Biochemist: The target is a response regulator receiver domain-containing protein from Bacteroidota.

Target sequence: MKRKLNSILLVDDDPDDNFYHQIVINKMNMVNQIDIAANGIEALAYLKKEECVAPDIIFLDLNMPKMNGWEFLEEYKHLGISVKAKVLIVILTTSANPDDIKRAKEIEDVTGFETKPLTKELLREILEQHFQDYL

Starting antibody Fv: VH: QVQLQQSGPELVKPGASVKISCKASGYTFTRHSMSWVKQRPGEGPEWIGRIDPKNGYTSSTGKFKDKATLTADKSSNTAYIHLSSLTSEDSAVYFCARDTITFGLNYWGQGTTLTVSS VL: DIQMTQSPASLSASVGEAVTITCRLSENVNKWLAWYQQKQGKSPQLLVYRASFLREGVPSRFSGSGSGTQFSLKINSLQPEDFGTYYCQHYFSDPWTFGGGTKLEIK

Modelled complex:
């Protein structure tokens, strides 16, 4: 039985964060593919590709140019069920501002809210709770 | 492995104060807040509040504003609850629990029994 | 504060039966509701978070459901180790509050 996630999509405009998070995820050896979108527009384009296999997890930064994380979530809610099924959206941001936490908890598509950096321990916790067969 | 180890039982007289500790291990202490929960015998749990050990900020149920003070020591990975002006109504088991945005209270200490008796 | 009404307050059931516990809230918490199990003399243990996700290691006979103001915890094929008290708890906004509990006794 296969124990690896198919893909993780990192939606973040910060190349240093993307580099670090790829290292952390790759050390876990639990995913076949990591893709990056530098903003909400690129993330939507990724998800709308005819050949797209929906990622298992989207790690979504809130502060991005062109289309920020909130704007992405507004557009994401209109995507079809075949794109959205079984996708966990985890907001991953620099600070856990109470207003942002409240706003995120009001959004149905959001599964989680975490602060950067995505550490090995945090990633393990997410995998243990949602994907325990993959460890 | 996440573990929360609380200090031992306390027997105190009315009017006294007590400080209960909760030592965390198995995770980065400053990444998660710590909640405190009160449970009187035969009753359900009651959320007291939380402390963010990174910056010391707290949030609490208004009922406990003048009763409980929450602190944390980053150097020892230990959270504290200080209970003041104790009465028999404060007799309960007090739990610390790791407070997460996504998973709720996912790890709990073993509890500390406080008995306020003359 | 968000008021939480848990029912039933107690129930008895035989090994192998299915039981359902409900939690009703005074305000919409979307899916930010957890279920805990507490054995006598022990701390509560997380069973379900975000209404329907099972904590790692929780048997598949447990299931959570609901959204908004009404939630349920179902236990299929009840086992002797399932006796204890069950609590719902919202973690949508401060202050967090717990339900009054359901004592489950095995016949």
């Amino acid at each position: 039985m296969k124990r690896k996630l198919n893909s993780i999509l990192l939606v973040d405009d910060d190349p240093d964060d993307n580099f670090y998070h790829q290292i952390v995820i790759n050390k876990m050896n639990m995913v076949n593919q990591i893709d990056i979108a530098a903003n909400g527009i690129e993330a939507l384009a990724y998800l709308k590709k005819e050949e797209c296999v929906a990622p298992d997890i989207i790690f979504l930064d809130l502060n991005m140019p062109k289309m920020n994380g909130w704007e992405f979530l507004e557009e994401y809610k209109h995507l079809g069920i075949s794109v959205k099924a079984k996708v966990l959206i985890v907001i991953l941001t620099t600070s856990a501002n109470p207003d942002d936490i409240k706003r995120a908890k009001e959004i149905e598509d959001v599964t989680g809210f975490e602060t950067k950096p995505l550490t090995k321990e945090l990633l393990r916790e997410i995998l243990e709770q949602h994907f325990q067969d993959y460890l | 492995q996440v573990q929360l180890q609380q200090s031992g039982p306390e027997l105190v007289k009315p009017g006294a104060s007590v400080k209960i500790s909760c030592k965390a291990s198995g995770y980065t202490f400053t990444r998660h807040s710590m909640s405190w929960v009160k449970q009187r015998p035969g009753e359900g749990p009651e959320w007291i509040g939380r402390i963010d050990p990174k910056n010391g900020y707290t949030s609490s149920t208004g009922k406990f504003k003048d009763k409980a003070t929450l602190t944390a020591d980053k150097s020892s990975n230990t959270a504290y609850i200080h209970l003041s002006s104790l009465t028999s109504e404060d007799s309960a088991v007090y739990f610390c629990a790791r407070d997460t945005i996504t998973f709720g209270l996912n790890y709990w200490g073993q509890g500390t029994t406080l008995t306020v008796s003359s | 504060d968000i008021q939480m009404t848990q029912s039933p307050a107690s129930l008895s059931a035989s090994v192998g039966e299915a039981v359902t516990i409900t939690c009703r809230l005074s305000e919409n918490v979307n899916k930010w509701l957890a279920w805990y199990q507490q054995k006598q003399g022990k701390s509560p243990q997380l069973l379900v978070y975000r209404a329907s996700f099972l904590r790692e290691g929780v048997p598949s006979r447990f299931s959570g459901s609901g959204s908004g103001t009404q939630f349920s915890l179902k236990i299929n094929s009840l086992q002797p180790e399932d006796f204890g008290t069950y609590y719902c708890q919202h973690y949508f906004s401060d202050p967090w509050t717990f339900g009054g509990g359901t004592k489950l006794e095995i016949k």

Structural biologist: The structures here are computer models, and every effect on binding is predicted from them rather than measured.

Biochemist: Numbering each chain sequentially, with H: for heavy, L: for light and no prefix for the target, what does H:K54R + H:F103Y + L:F53W do?

Structural biologist: It comes out ahead in the prediction and becomes the incumbent. In CDR-H2, H:Arg54 grazes Thr115, where lysine had no steady partner. In CDR-H3, H:Tyr103 keeps phenylalanine's contact with Gln129 but leaves Glu125. In CDR-L2, the broader L:Trp53 ring covers Thr111 as well as His130. The H:Ile101 backbone also gains a hydrogen bond to Lys105. This trial alone cannot divide the credit.

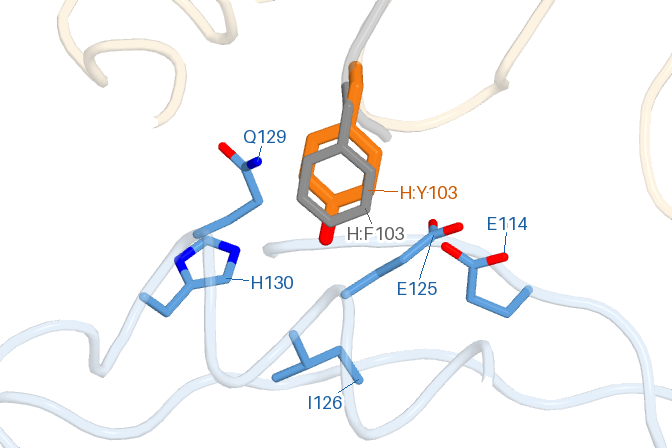
H:F103Y near Glu125, Gln129 and His130, with the old side chain gray, the new one orange and target residues blue. Here and below, any dashes link polar atoms that lie close in one sampled model; the discussion ignores those that don't recur across predictions.

Biochemist: What about H:T102S + L:W53F + L:F92Y?

Structural biologist: That is expected to be a much weaker binder. H:Ser102 keeps the hydrogen bond to the Phe113 backbone and adds one to Glu114 but, lacking threonine's methyl, no longer rests against Gly112. L:Phe53 gives up Thr111. L:Tyr92 gains a hydrogen bond to Glu106, while the H:Ile101 bond to Lys105 disappears. The new polar contacts seem not to repay the losses.

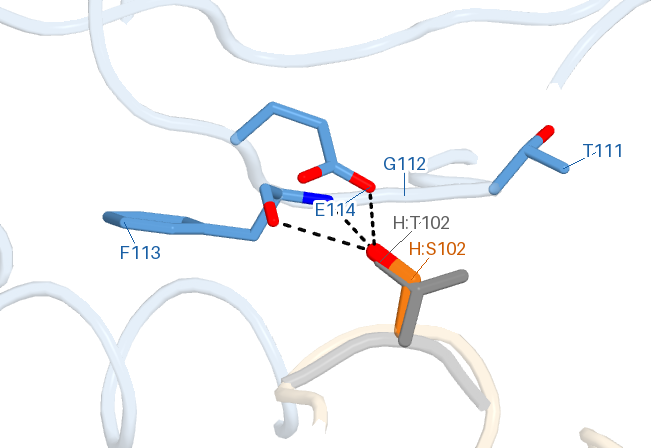
H:T102S beside Gly112, Phe113 and Glu114.

Biochemist: And H:Y103F alone?

Structural biologist: It falls far behind in the prediction. Tyrosine lies against Gln129, but with phenylalanine the complex has no reliable modelled arrangement. That suggests the hydroxyl matters in this incumbent, though I cannot point to a partner for it.

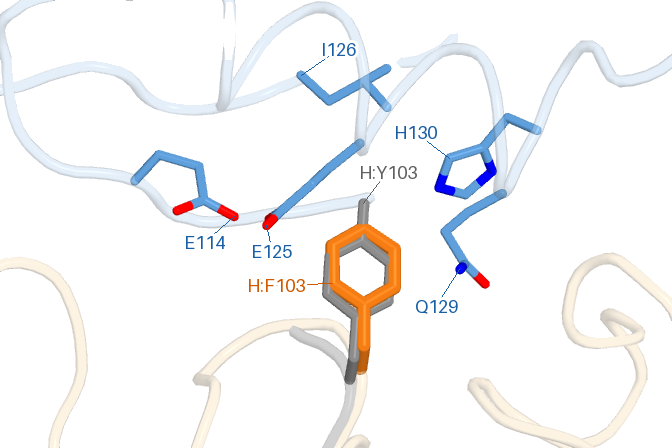
H:Y103F near Glu125, Gln129 and His130.

Biochemist: How does L:S93R fare?

Structural biologist: We expect a much weaker binder. Neither serine nor arginine at this CDR-L3 position holds a steady target contact. Over in CDR-L2, the L:Glu56 backbone loses its hydrogen bond to Gln129, but the contacts do not explain so large a drop.

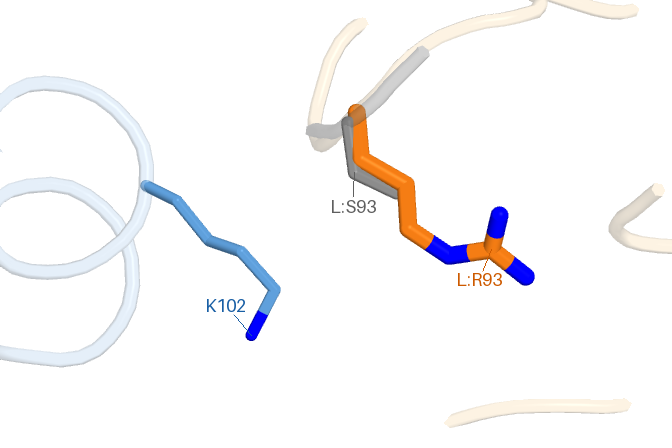
L:S93R with the target's Lys102.

Biochemist: What happens with H:Y103V + L:F92Y?

Structural biologist: The pair ends up far behind in the prediction. The old rings lie against Gln129 and against Lys105 and Glu106, respectively, and neither replacement can be placed with confidence. Valine may be too short to stand in for tyrosine, but the two effects are entangled.

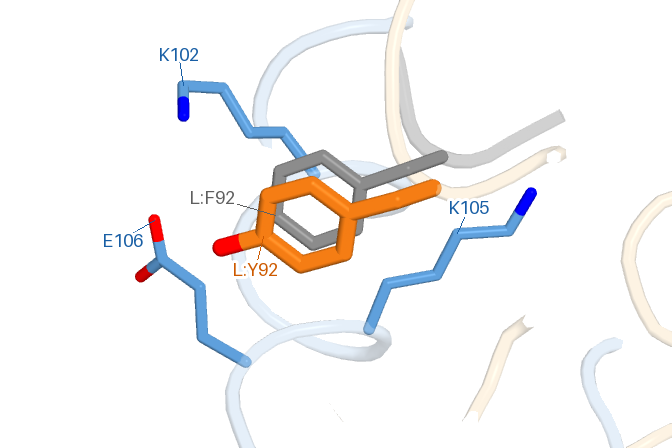
L:F92Y near Lys102, Lys105 and Glu106.

Biochemist: And L:F92Y by itself?

Structural biologist: It is expected to be a weaker binder. The ring still touches Lys105 and Glu106, and its hydroxyl bonds to Glu106, but H:Ile101 again loses its backbone bond to Lys105. An added hydrogen bond can apparently cost a useful one nearby. The drop is smaller than in either combination containing this mutation, so its companions probably did harm too.

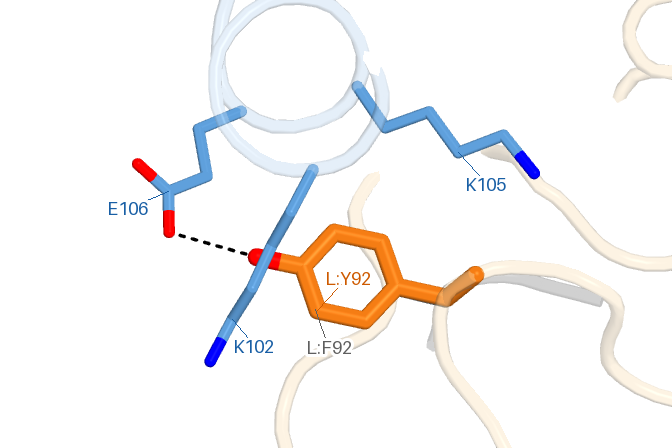
L:F92Y beside Lys105 and Glu106.

Biochemist: What does L:W96L do?

Structural biologist: This one comes out ahead in the prediction and is the new incumbent. Neither residue at this CDR-L3 position steadily touches the target, yet H:Tyr103 now meets His130 and hydrogen-bonds to it. I infer an indirect effect, with the smaller leucine perhaps letting CDR-H3 settle differently.

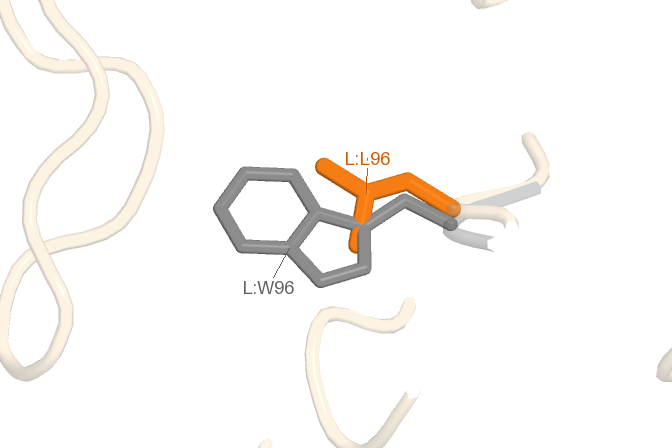
L:W96L, with no target residue close enough to draw.

Biochemist: How about L:Y49S + L:R50W?

Structural biologist: It is expected to be a much stronger binder, and both mutations carry forward. At framework position L:49, serine abandons tyrosine's contact with Gln129. Next door in CDR-L2, arginine's hydrogen bond to the Val110 backbone gives way to tryptophan lying against Thr111. Meanwhile H:Thr102 gains a hydrogen bond to Glu114, and the L:Leu54 backbone gains one to Gln129. A broad ring plausibly suits Thr111's methyl, and serine may make room, but neither mutation is tested alone.

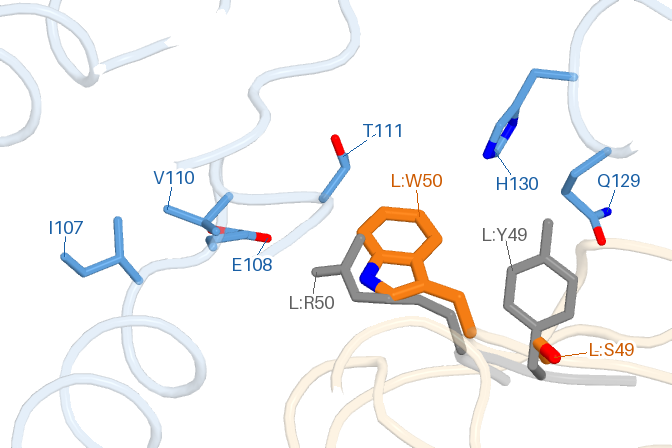
L:Y49S + L:R50W near Val110, Thr111, Gln129 and His130.

Biochemist: What comes of L:L54V + L:F92W?

Structural biologist: The prediction puts it behind. L:Val54 keeps the bond to Gln129, which uses only its backbone, and L:Trp92 touches Lys105 and Glu106 as phenylalanine does. What goes is the H:Ile101 bond to Lys105, just as with tyrosine at L:92. Larger rings may disturb that spot, although the valine could contribute.

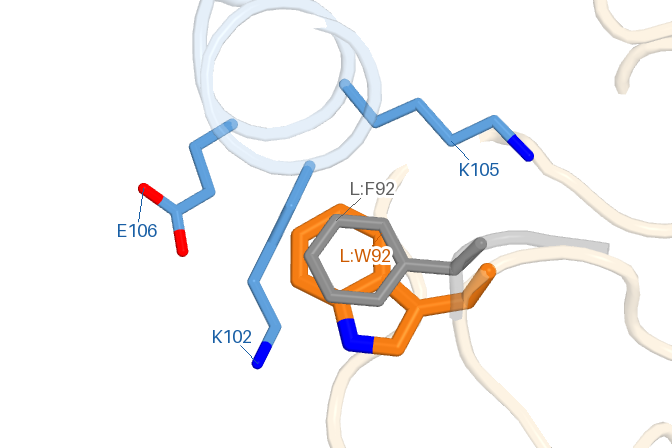
L:F92W near Lys105 and Glu106.

Biochemist: And H:I101Q?

Structural biologist: A weaker binder is expected. The CDR-H3 isoleucine nestles against the target's own Ile101 and Phe113. Glutamine keeps the Ile101 contact and the backbone bond to Lys105, and adds a side-chain bond to Lys105, but loses Phe113. A polar amide seems a poor exchange for hydrocarbon in this hydrophobic patch.

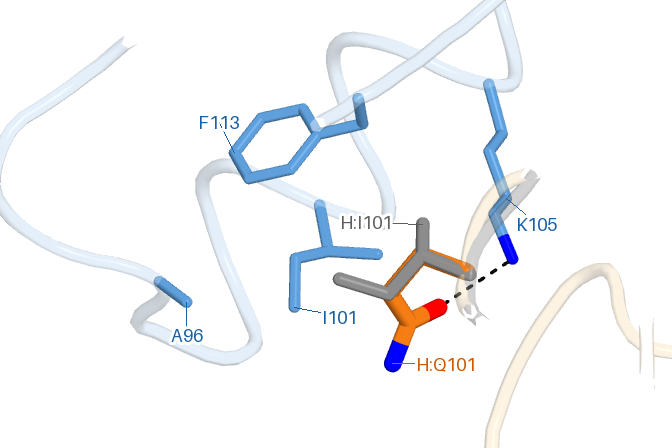
H:I101Q among the target's Ile101, Lys105 and Phe113.

Biochemist: What about H:I101L + L:W32K?

Structural biologist: It lands far behind in the prediction, with no dependable binding arrangement to inspect. In the incumbent, L:Trp32 of CDR-L1 lies against Lys105 and Thr111 and hydrogen-bonds to the Lys105 backbone. Lysine would remove that ring and put a positive charge near another. That is a plausible cause, but leucine's different branching at H:101 could matter too.

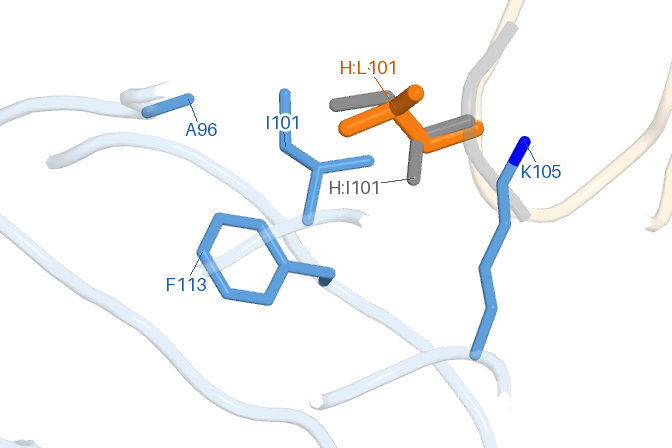
H:I101L near the target's Ala96, Ile101, Lys105 and Phe113.

Biochemist: How does H:R98A + H:I101L + L:Y91R do?

Structural biologist: It is expected to be a much weaker binder. Alanine removes the CDR-H3 salt bridge from H:Arg98 to Glu125. H:Leu101 still touches Ile101 and Phe113 but lacks the backbone bond to Lys105. L:Arg91 keeps its own backbone bond to Lys105 while bringing positive charge near it. Elsewhere, H:Arg31 trades its bonds to the Thr115 and Pro117 backbones for a salt bridge with Glu114, and H:Tyr57 meets Pro98. The interface seems to shift, and no single mutation can be blamed.

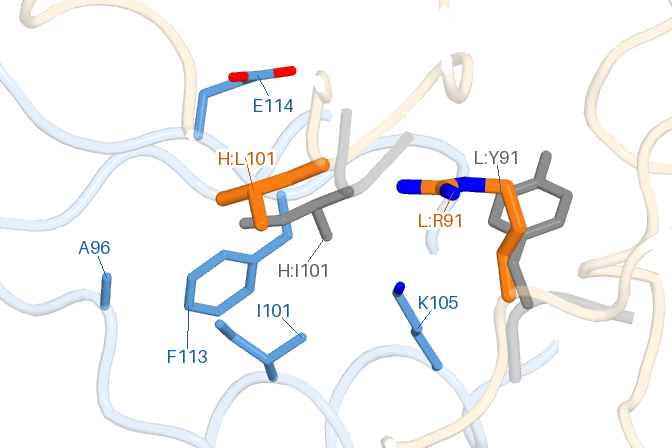
H:I101L + L:Y91R near the target's Ile101, Lys105, Phe113 and Glu114.

Biochemist: And H:Y27L + L:N30G + L:R55H?

Structural biologist: That comes out behind in the prediction. Positions H:27 and L:55 only brush Glu121 and Gln129, respectively, before and after. Glycine at L:30 has no side chain to replace asparagine's hydrogen bond to the Lys105 backbone, and H:Thr28 in CDR-H1 loses its backbone bond to Glu121. Either loss could contribute.

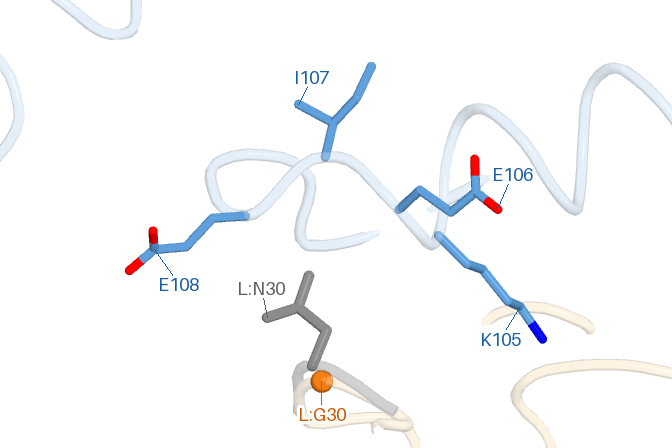
L:N30G beside Lys105, Glu106, Ile107 and Glu108.

Biochemist: What does H:Y103F do in the present incumbent?

Structural biologist: Again we expect a much weaker binder, this time with contacts to read. Phenylalanine lies along Glu125, Ile126 and Gln129, and L:Trp53 picks up Gln129, but tyrosine's hydrogen bond to His130 is gone. H:Thr28 also loses its hydrogen bonding to Glu121. The hydroxyl may help position the loop in a way that extra nonpolar contact cannot.

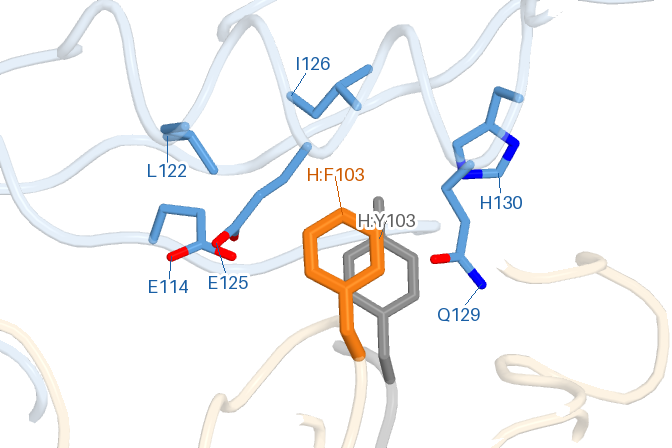
H:Y103F near Glu125, Ile126, Gln129 and His130.

Biochemist: And L:W53Y?

Structural biologist: It finishes behind in the prediction. Tyrosine stays against His130 and gains a backbone bond to Gln129, but loses Thr111, as phenylalanine did here. The H:Thr28 backbone bond to Glu121 also goes. Tryptophan's double ring seems better able to span Thr111 and His130.

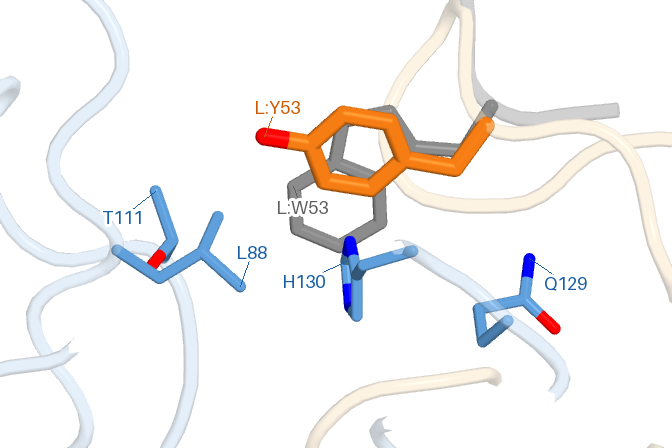
L:W53Y near Thr111, Gln129 and His130.

Biochemist: Which design is best overall?

Structural biologist: The one carrying H:K54R + H:F103Y + L:Y49S + L:R50W + L:F53W + L:W96L. It is expected to be a much stronger binder than the start, and its interface is modelled with confidence.

Final sequence: VH: QVQLQQSGPELVKPGASVKISCKASGYTFTRHSMSWVKQRPGEGPEWIGRIDPRNGYTSSTGKFKDKATLTADKSSNTAYIHLSSLTSEDSAVYFCARDTITYGLNYWGQGTTLTVSS VL: DIQMTQSPASLSASVGEAVTITCRLSENVNKWLAWYQQKQGKSPQLLVSWASWLREGVPSRFSGSGSGTQFSLKINSLQPEDFGTYYCQHYFSDPLTFGGGTKLEIK

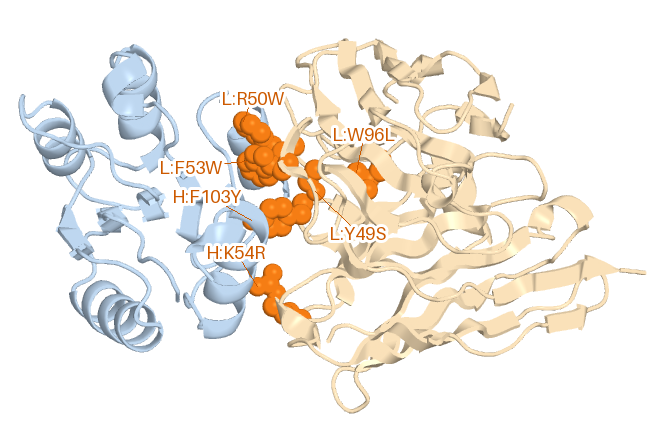
The final complex, with the target pale blue, the binder pale orange and side chains that differ from the start as orange spheres.

Biochemist: So what does this target want from a binder?

Structural biologist: The predictions favor a CDR-H3 with hydrophobic H:Ile101 against Ile101 and Phe113, and with H:Tyr103 against Gln129, hydrogen-bonding to His130. Those choices have support from single mutations. The best design also keeps H:Thr102 along the Gly112 to Glu114 strand and positive H:Arg98 opposite Glu125, both changed only in combinations.

On the light chain, they favor broad aromatic rings around Thr111 and His130, supplied by L:Trp32, L:Trp50 and L:Trp53, alongside a small L:Ser49. Behind the interface, leucine is preferred to tryptophan at L:96. Lys105 is a hub, covered by L:Trp32 and L:Phe92 and hydrogen-bonded by L:Asn30, L:Trp32 and the backbones of L:Tyr91 and H:Ile101. In CDR-H1, H:Thr28 holds Glu121, while H:Arg31 holds the Thr115 and Pro117 backbones.

The predictions argue against dropping the H:103 hydroxyl, shrinking the L:53 ring, enlarging L:92, making H:101 polar or putting arginine at L:93. Above all, avoid buying a new hydrogen bond at the cost of a well-fitted hydrophobic contact or an existing bond to Lys105.